Engineer: Our target is an endonuclease domain-containing protein from Deinococci, possibly just one domain of it. The site spans helix, strand and loop residues, and the binder is a nanobody.

Target: MSLTPIARQLRHAMTSEEYLLWQRLRRNQLGVKFRRQEPIGRYIVDFVCFEHRVIIEADGSHHLNNPADKARDAFFASQGFVVLRFWNSDIRDNLEGVLTAIQNTISQRSR

Starting binder: QWQLVESGGGLVQAGGSLRLSCTASGFTVEDNSMGWYRQTAGNEREWVAFIFTNGIIAYADSVKGRFTISRDNAKNTVYLQMNSLKPEDTAVYYCAAFDREIDRYSWGQGTPVTVSS

Here is the predicted structure of the unmutated complex.
């Protein structure tokens, strides 16, 4: 059983909160290019800006201190990425605040 | 039960400062996205300043450079330092946090702020 078709399907799927966020990230709307559902190492990230090494993750679990997240984030940090993880509720109910936080991070890393 | 209690509102002249406090009980402010919203009569609440669980802070454009949000985890309290106040900052200010147990934001009672010219 090949994992390639399954990975391809998962790569195209989005939650409603991921869709909301993507509609504001796509087409360089924040002045930089984001890709969605992008493989980096053994992981697939929700969104990434390679130019500034910013990863964005939508989190529906609302769990804190998850050991799997810690190992995943440590890997991305070792590759020079900063990981911005936002709760789905914040994306849904304060999308402008989430976008502002992303823009601020990009601006800080542009220097 | 999650409770949020705002304090520090009042009447202040333009150019003045106020510090709002929001003390939480039933949860820890460090573990939650929290922030400040404000509402004028006849309008929807608008976000003002927010601390996300990842520690990142964001401000609405209208308050950038004048307002500062912070938290004191030992006191389980979030603050909004409001400087260089303008009459258009007049509103009822609300503290909010997302309550994972009921899948809704919990709100404080609101603290009125009036900025006179």
């Amino acid at each position: 059983m090949s994992l390639t078709p399954i990975a391809r399907q998962l790569r195209h799927a989005m939650t409603s909160e991921e869709y909301l966020l993507w509609q504001r990230l796509r087409r360089n709307q924040l002045g930089v290019k984001f890709r969605r559902q992008e493989p980096i190492g053994r992981y697939i990230v929700d969104f990434v800006c390679f130019e500034h090494r910013v990863i964005i993750e939508a989190d529906g679990s609302h769990h804190l201190n998850n050991p799997a997240d810690k190992a995943r984030d440590a890997f991305f940090a070792s590759q020079g990425f900063v990981v911005l993880r936002f709760w789905n509720s914040d994306i849904r109910d304060n999308l402008e605040g989430v976008l502002t936080a992303i823009q601020n991070t990009i601006s800080q890393r542009s220097r | 039960q999650w409770q949020l209690v705002e304090s520090g509102g009042g009447l202040v002249q333009a150019g003045g400062s106020l510090r709002l406090s929001c003390t939480a009980s039933g949860f820890t402010v460090e573990d939650n996205s929290m922030g400040w919203y404000r509402q004028t009569a006849g309008n929807e609440r608008e976000w003002v300043a927010f601390i996300f669980t990842n520690g990142i802070i964001a401000y609405a454009d209208s308050v950038k450079g004048r307002f500062t949000i912070s938290r004191d985890n030992a006191k389980n309290t979030v603050y909004l330092q409001m400087n260089s106040l303008k009459p258009e900052d007049t509103a009822v200010y609300y503290c909010a946090a997302f309550d994972r147990e009921i899948d809704r934001y919990s709100w404080g009672q609101g603290t009125p702020v009036t900025v006179s010219s």

Analyst: Every structure and binding verdict here is computed, not measured. Numbering is sequential along each chain, not an antibody scheme. Each step changes the working design, the best binder so far, and is judged against it.

Engineer: First is D31Y/Y105D. In CDR1, Asp31 touches target Leu64; in CDR3, Tyr105 hydrogen-bonds to target Asp90 and touches Asp93. Keep it or drop it?

Analyst: Drop it; predicted binding suffers badly, with no reliable pose. Asp105 may be repelled by the two target aspartates, though the changes aren't separated.

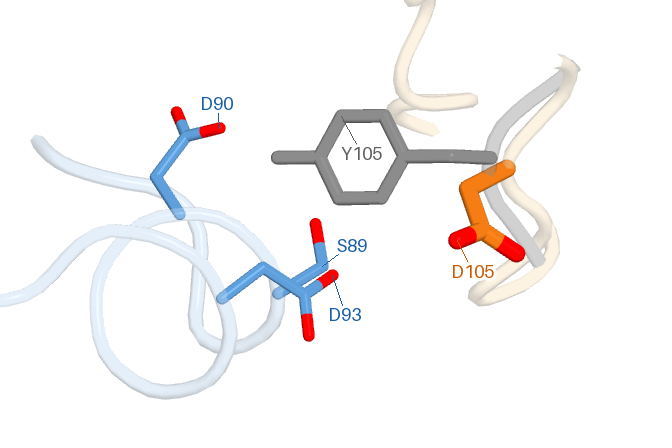
Y105D beside target Ser89, Asp90 and Asp93, with the old side chain gray, the new one orange and target residues blue. Each close-up shows one of several predicted models, with close polar atoms joined by dashes; the description keeps to bonds found in a majority of the models.

Engineer: D31L/F52Q replaces Asp31 and CDR2's Phe52, which rests against target Phe86, Asp90, Gly97, Val98 and Ala101. Could it weaken the interaction?

Analyst: Yes, a sharp weakening is predicted, and the binder's placement becomes uncertain. Polar glutamine probably suits that largely nonpolar patch poorly, although Leu31 may contribute.

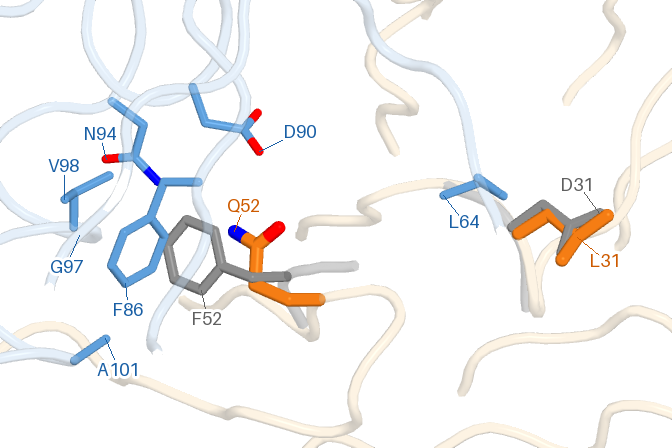
D31L/F52Q overlaid on the earlier pose, near target Leu64, Phe86 and Val98.

Engineer: F52S/A58Y replaces that ring and CDR2's Ala58, which touches target Thr100 and Ala101. Beneficial, detrimental or neutral?

Analyst: Strongly detrimental in the model, with no convincing complex. Serine could leave a cavity, while tyrosine could crowd the target helix.

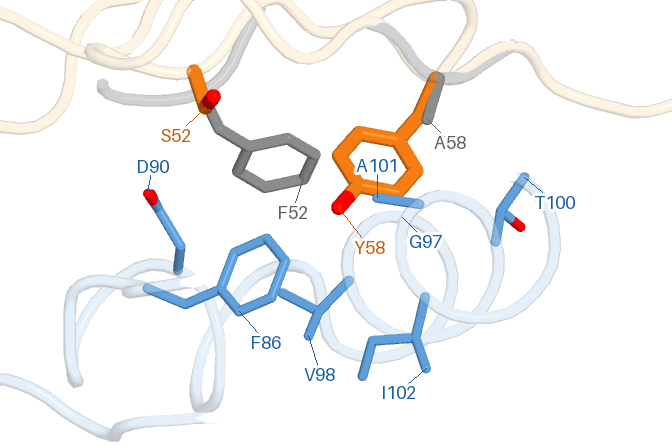
F52S/A58Y overlaid on the earlier pose, near target Phe86, Thr100 and Ala101.

Engineer: F52Y only adds a hydroxyl to the ring in that patch. How does it alter recognition?

Analyst: Predicted recognition worsens greatly, leaving no dependable pose. The patch apparently lacks room or a suitable partner for the hydroxyl.

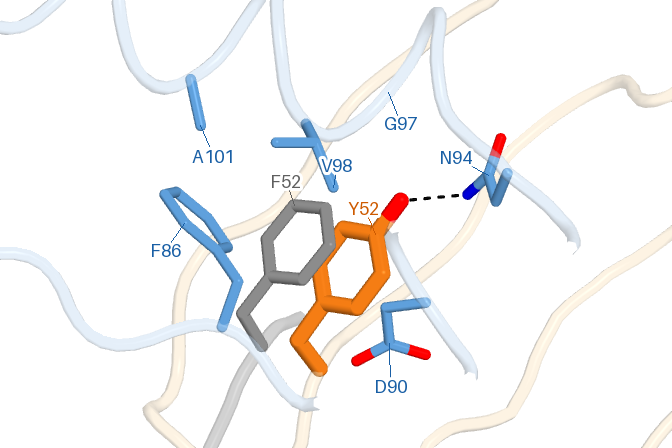
F52Y among target Phe86, Asp90, Gly97, Val98 and Ala101.

Engineer: N32Y/S33I alters two CDR1 residues touching target Trp87; Ser33 also hydrogen-bonds to target Asp90. Does affinity fall?

Analyst: Yes, computed affinity falls steeply, and no clear pose emerges. Isoleucine cannot make serine's side-chain bond, and either larger residue might crowd the tryptophan.

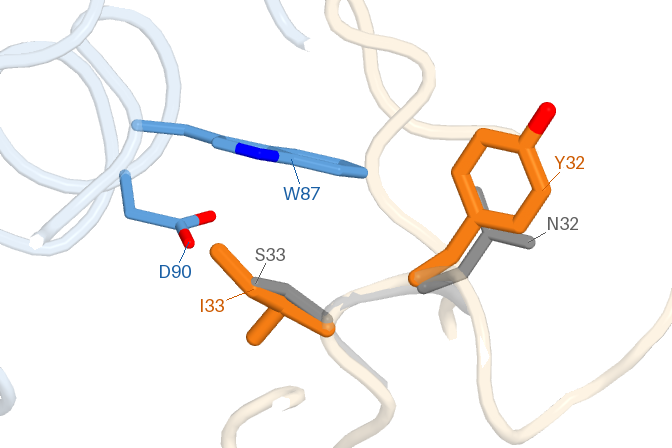
N32Y/S33I overlaid on the earlier pose, beside target Trp87 and Asp90.

Engineer: In I57T/F98Y, CDR2's Ile57 grazes target Asn104, and CDR3's Phe98 meets target His62, Trp87 and Ser89. Should I prioritize it?

Analyst: No; expected binding drops sharply, without a trustworthy pose. The added hydroxyl may fit badly, or threonine may unsettle CDR2.

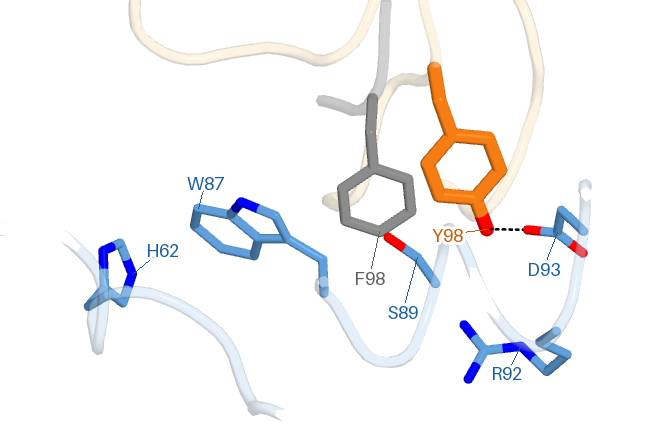
F98Y near target His62, Trp87 and Ser89.

Engineer: Still on the starting design, T53Q replaces a CDR2 threonine lying against target Trp87. Would you keep it?

Analyst: Keep it; predicted binding improves, so it enters the working design. Gln53 still touches the tryptophan, while binder Phe98 loses target His62. Those contacts don't explain the gain.

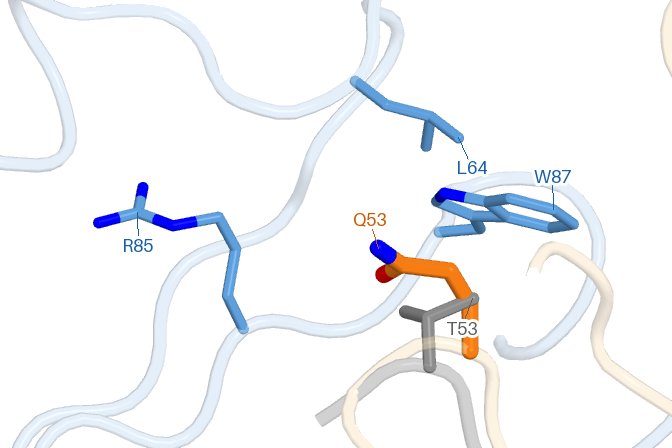
T53Q near target Leu64, Arg85 and Trp87.

Engineer: D31R/S33L replaces Asp31, on target Leu64, and Ser33, bonded to target Asp90. Could it weaken the interaction?

Analyst: Yes, severely in the prediction, which finds no settled pose. As with isoleucine, a bulky replacement lacking serine's hydroxyl is a plausible cause, but Arg31 isn't excluded.

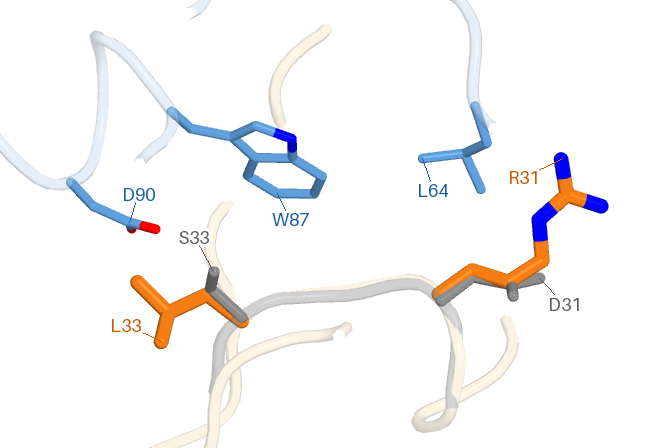
D31R/S33L overlaid on the earlier pose, near target Leu64, Trp87 and Asp90.

Engineer: Choose a label for D31Y/A58T. Asp31 meets target Leu64, and Ala58 meets target Thr100 and Ala101.

Analyst: Detrimental, by prediction. Both new residues keep those partners, so the contacts offer no explanation. Branched threonine might sit awkwardly against the helix.

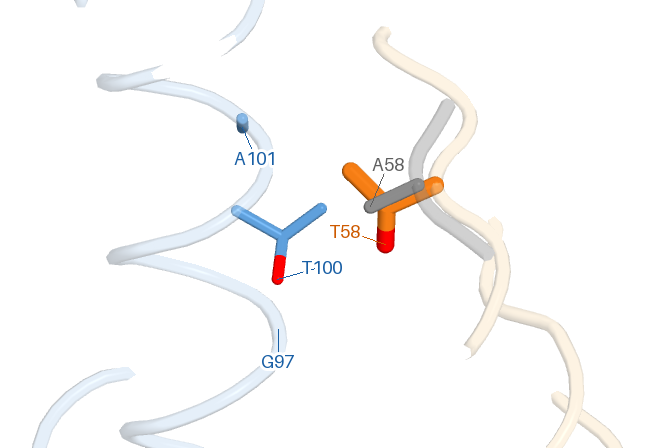
A58T beside target Gly97, Thr100 and Ala101.

Engineer: S33D/I57L changes the serine bonded to target Asp90 and the isoleucine brushing target Asn104. What happens to recognition?

Analyst: Modelled recognition is far worse, with no credible placement. Asp33 would face another carboxylate, so repulsion is likely, though Leu57's share is unknown.

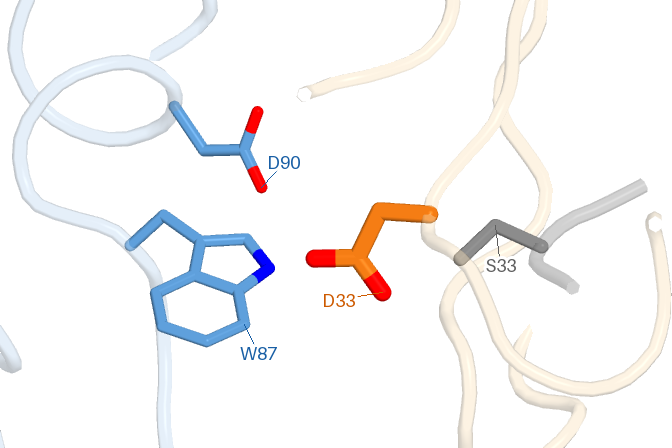
S33D beside target Trp87 and Asp90.

Engineer: F52S/A58F removes the ring against target Phe86 and Val98 and adds one where alanine meets target Thr100 and Ala101. Does it reduce affinity?

Analyst: Yes, predicted affinity decreases greatly, and the pose is unresolved. A ring at 58 apparently cannot replace the one at 52, and may itself clash.

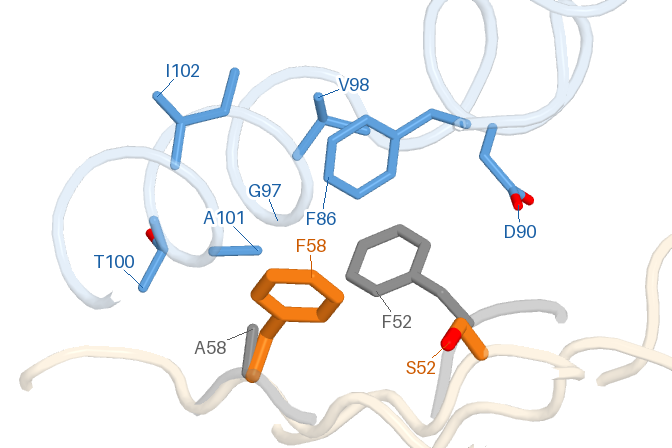
F52S/A58F overlaid on the earlier pose, near target Phe86, Val98 and Thr100.

Engineer: A58M/R100I changes that alanine and CDR3's Arg100, which hydrogen-bonds to the backbone of target Ser61 and touches His62 and Trp87. Is it a priority?

Analyst: No; computed binding falls heavily, with no reliable complex. Methionine might crowd the helix, or arginine's contacts might be missed; this pair can't say which.

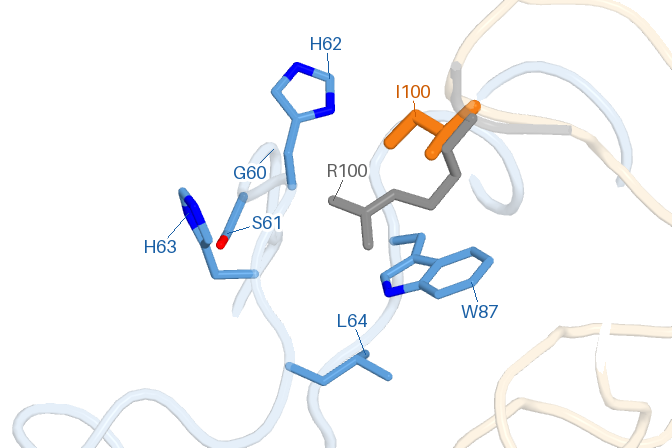
R100I overlaid on the earlier pose, near target Ser61, His62 and Trp87.

Engineer: Y59W enlarges a CDR2 tyrosine that only skims target Thr100. Keep or drop?

Analyst: Drop it; predicted binding suffers. Trp59 merely brushes target Thr100 and Asn104, so its bulk seems to buy little, though the loss itself is unexplained.

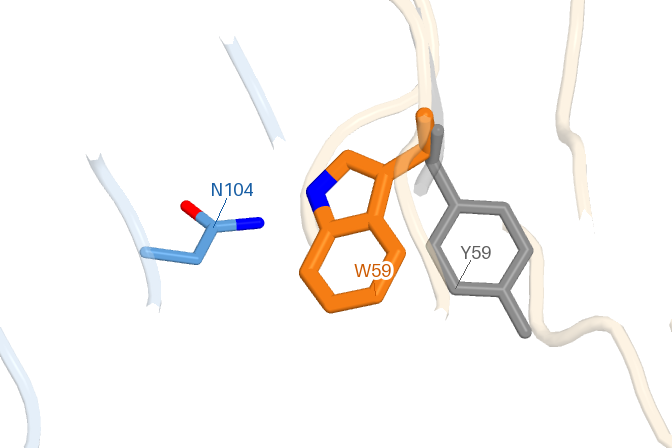
Y59W near target Asn104.

Engineer: Y59E/R100I replaces that tyrosine and the arginine reaching target Ser61, His62 and Trp87. Could it weaken the interaction?

Analyst: Unlikely; it is predicted to strengthen it, and both changes join the working design. Glu59 grazes target Thr100, Ile100 has no consistent partner, and binder Phe98 regains target His62. Neither change earns sole credit, but Met58 now looks the likelier problem in A58M/R100I.

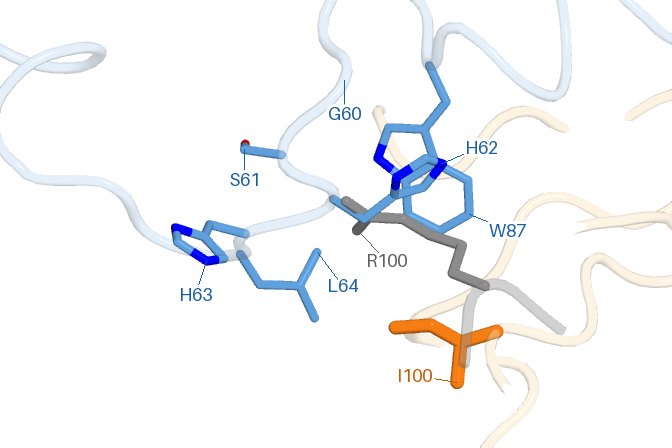
R100I near target Ser61, His62 and Trp87.

Engineer: Y105K replaces the tyrosine bonded to target Asp90 and touching Asp93. Which label fits?

Analyst: Beneficial in the model, so it carries forward. Lys105 forms a salt bridge with target Asp93, suggesting that positive charge suits this acidic spot. Binder Phe50 gains target Asp90 and Asn94, and binder Ala58 gains target Gly97. Meanwhile, binder Ser33 and Phe98 lose target Trp87, and Phe98 also loses target His62.

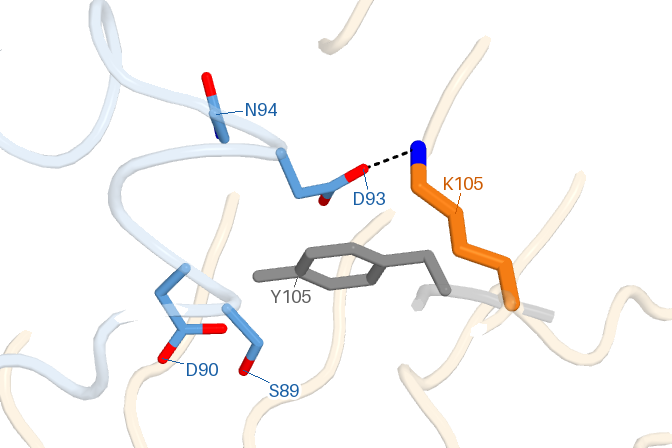
Y105K near target Asp90, Asp93 and Asn94.

Engineer: N32V replaces an asparagine now scarcely reaching target Trp87. How does recognition respond?

Analyst: Predicted recognition worsens, so Asn32 stays. Valine also just grazes the tryptophan. Binder Ile56 and Ile100 gain target Leu84 and Trp87 respectively, but binder Phe50 loses both new contacts, hinting at a shifted fit.

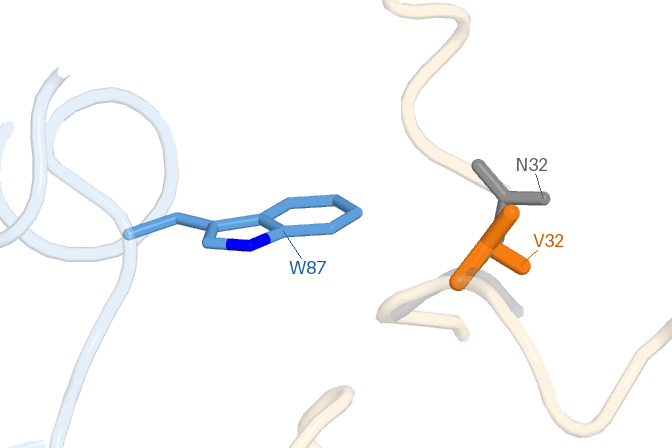
N32V beside target Trp87.

Engineer: F50Q/I56R alters CDR2, where Phe50 lies against target Asp90 and Asn94, and Ile56 lightly touches target Leu84 and Ala101. Does it reduce affinity?

Analyst: No, predicted affinity increases, and both changes stay. Gln50 hydrogen-bonds to target Asn94, and Arg56 rests on target Leu84. Binder Ser33 regains target Trp87, Phe52 regains target Ala101, and Gln53 bonds to target Arg85's backbone, though Lys105 loses its salt bridge. An amide may suit the polar neighbours, and arginine's long chain may reach the leucine better, but their effects aren't separated.

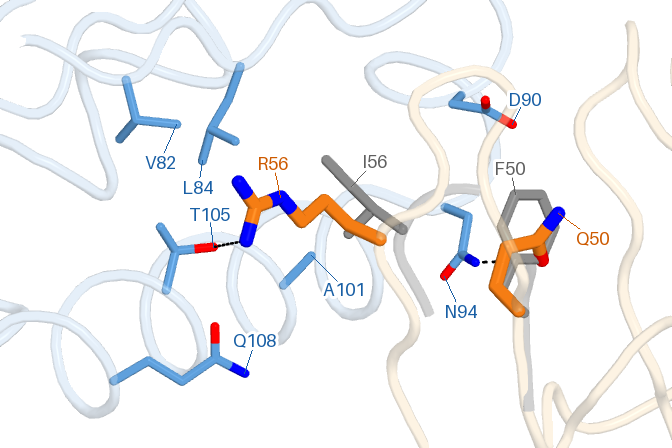
F50Q/I56R near target Leu84, Asp90, Asn94 and Ala101.

Engineer: Which design ranks highest overall?

Analyst: The one carrying F50Q/T53Q/I56R/Y59E/R100I/Y105K. It is predicted to bind far better than the start, with a confidently modelled interface.

Its sequence: QWQLVESGGGLVQAGGSLRLSCTASGFTVEDNSMGWYRQTAGNEREWVAQIFQNGRIAEADSVKGRFTISRDNAKNTVYLQMNSLKPEDTAVYYCAAFDIEIDRKSWGQGTPVTVSS

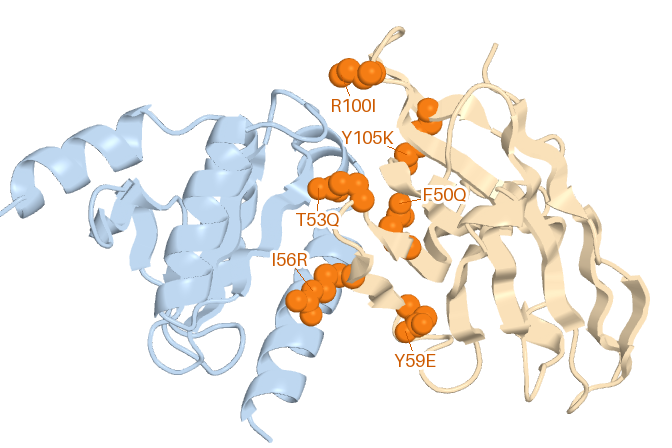
The final complex, with the target pale blue, the binder pale orange and side chains that differ from the start as orange spheres.

Engineer: What does this target want from a binder?

Analyst: The predictions favor phenylalanine at binder position 52, against target Phe86 and the helix around Val98; even tyrosine fares badly. They favor small residues nearby: Ser33 bonding to target Asp90, and Ala58 against the helix. Binder Trp47 and Phe98 add aromatic contacts.

Around that core, they favor amides: Gln50 bonding to target Asn94, and Gln53 and Asn54 to target Arg85's backbone. Lysine is preferred at 105, although its salt bridge doesn't persist. Binder Gln50, Arg56, Glu59 and Ile100 are supported only through paired changes, with Ile100 ending up against target His62.

They argue against replacing Phe52, and against valine at 32 or tryptophan at 59. Less certainly, since these came in pairs, they disfavor bulk at 33 or 58, aspartate at 33 or 105, and tyrosine at 98.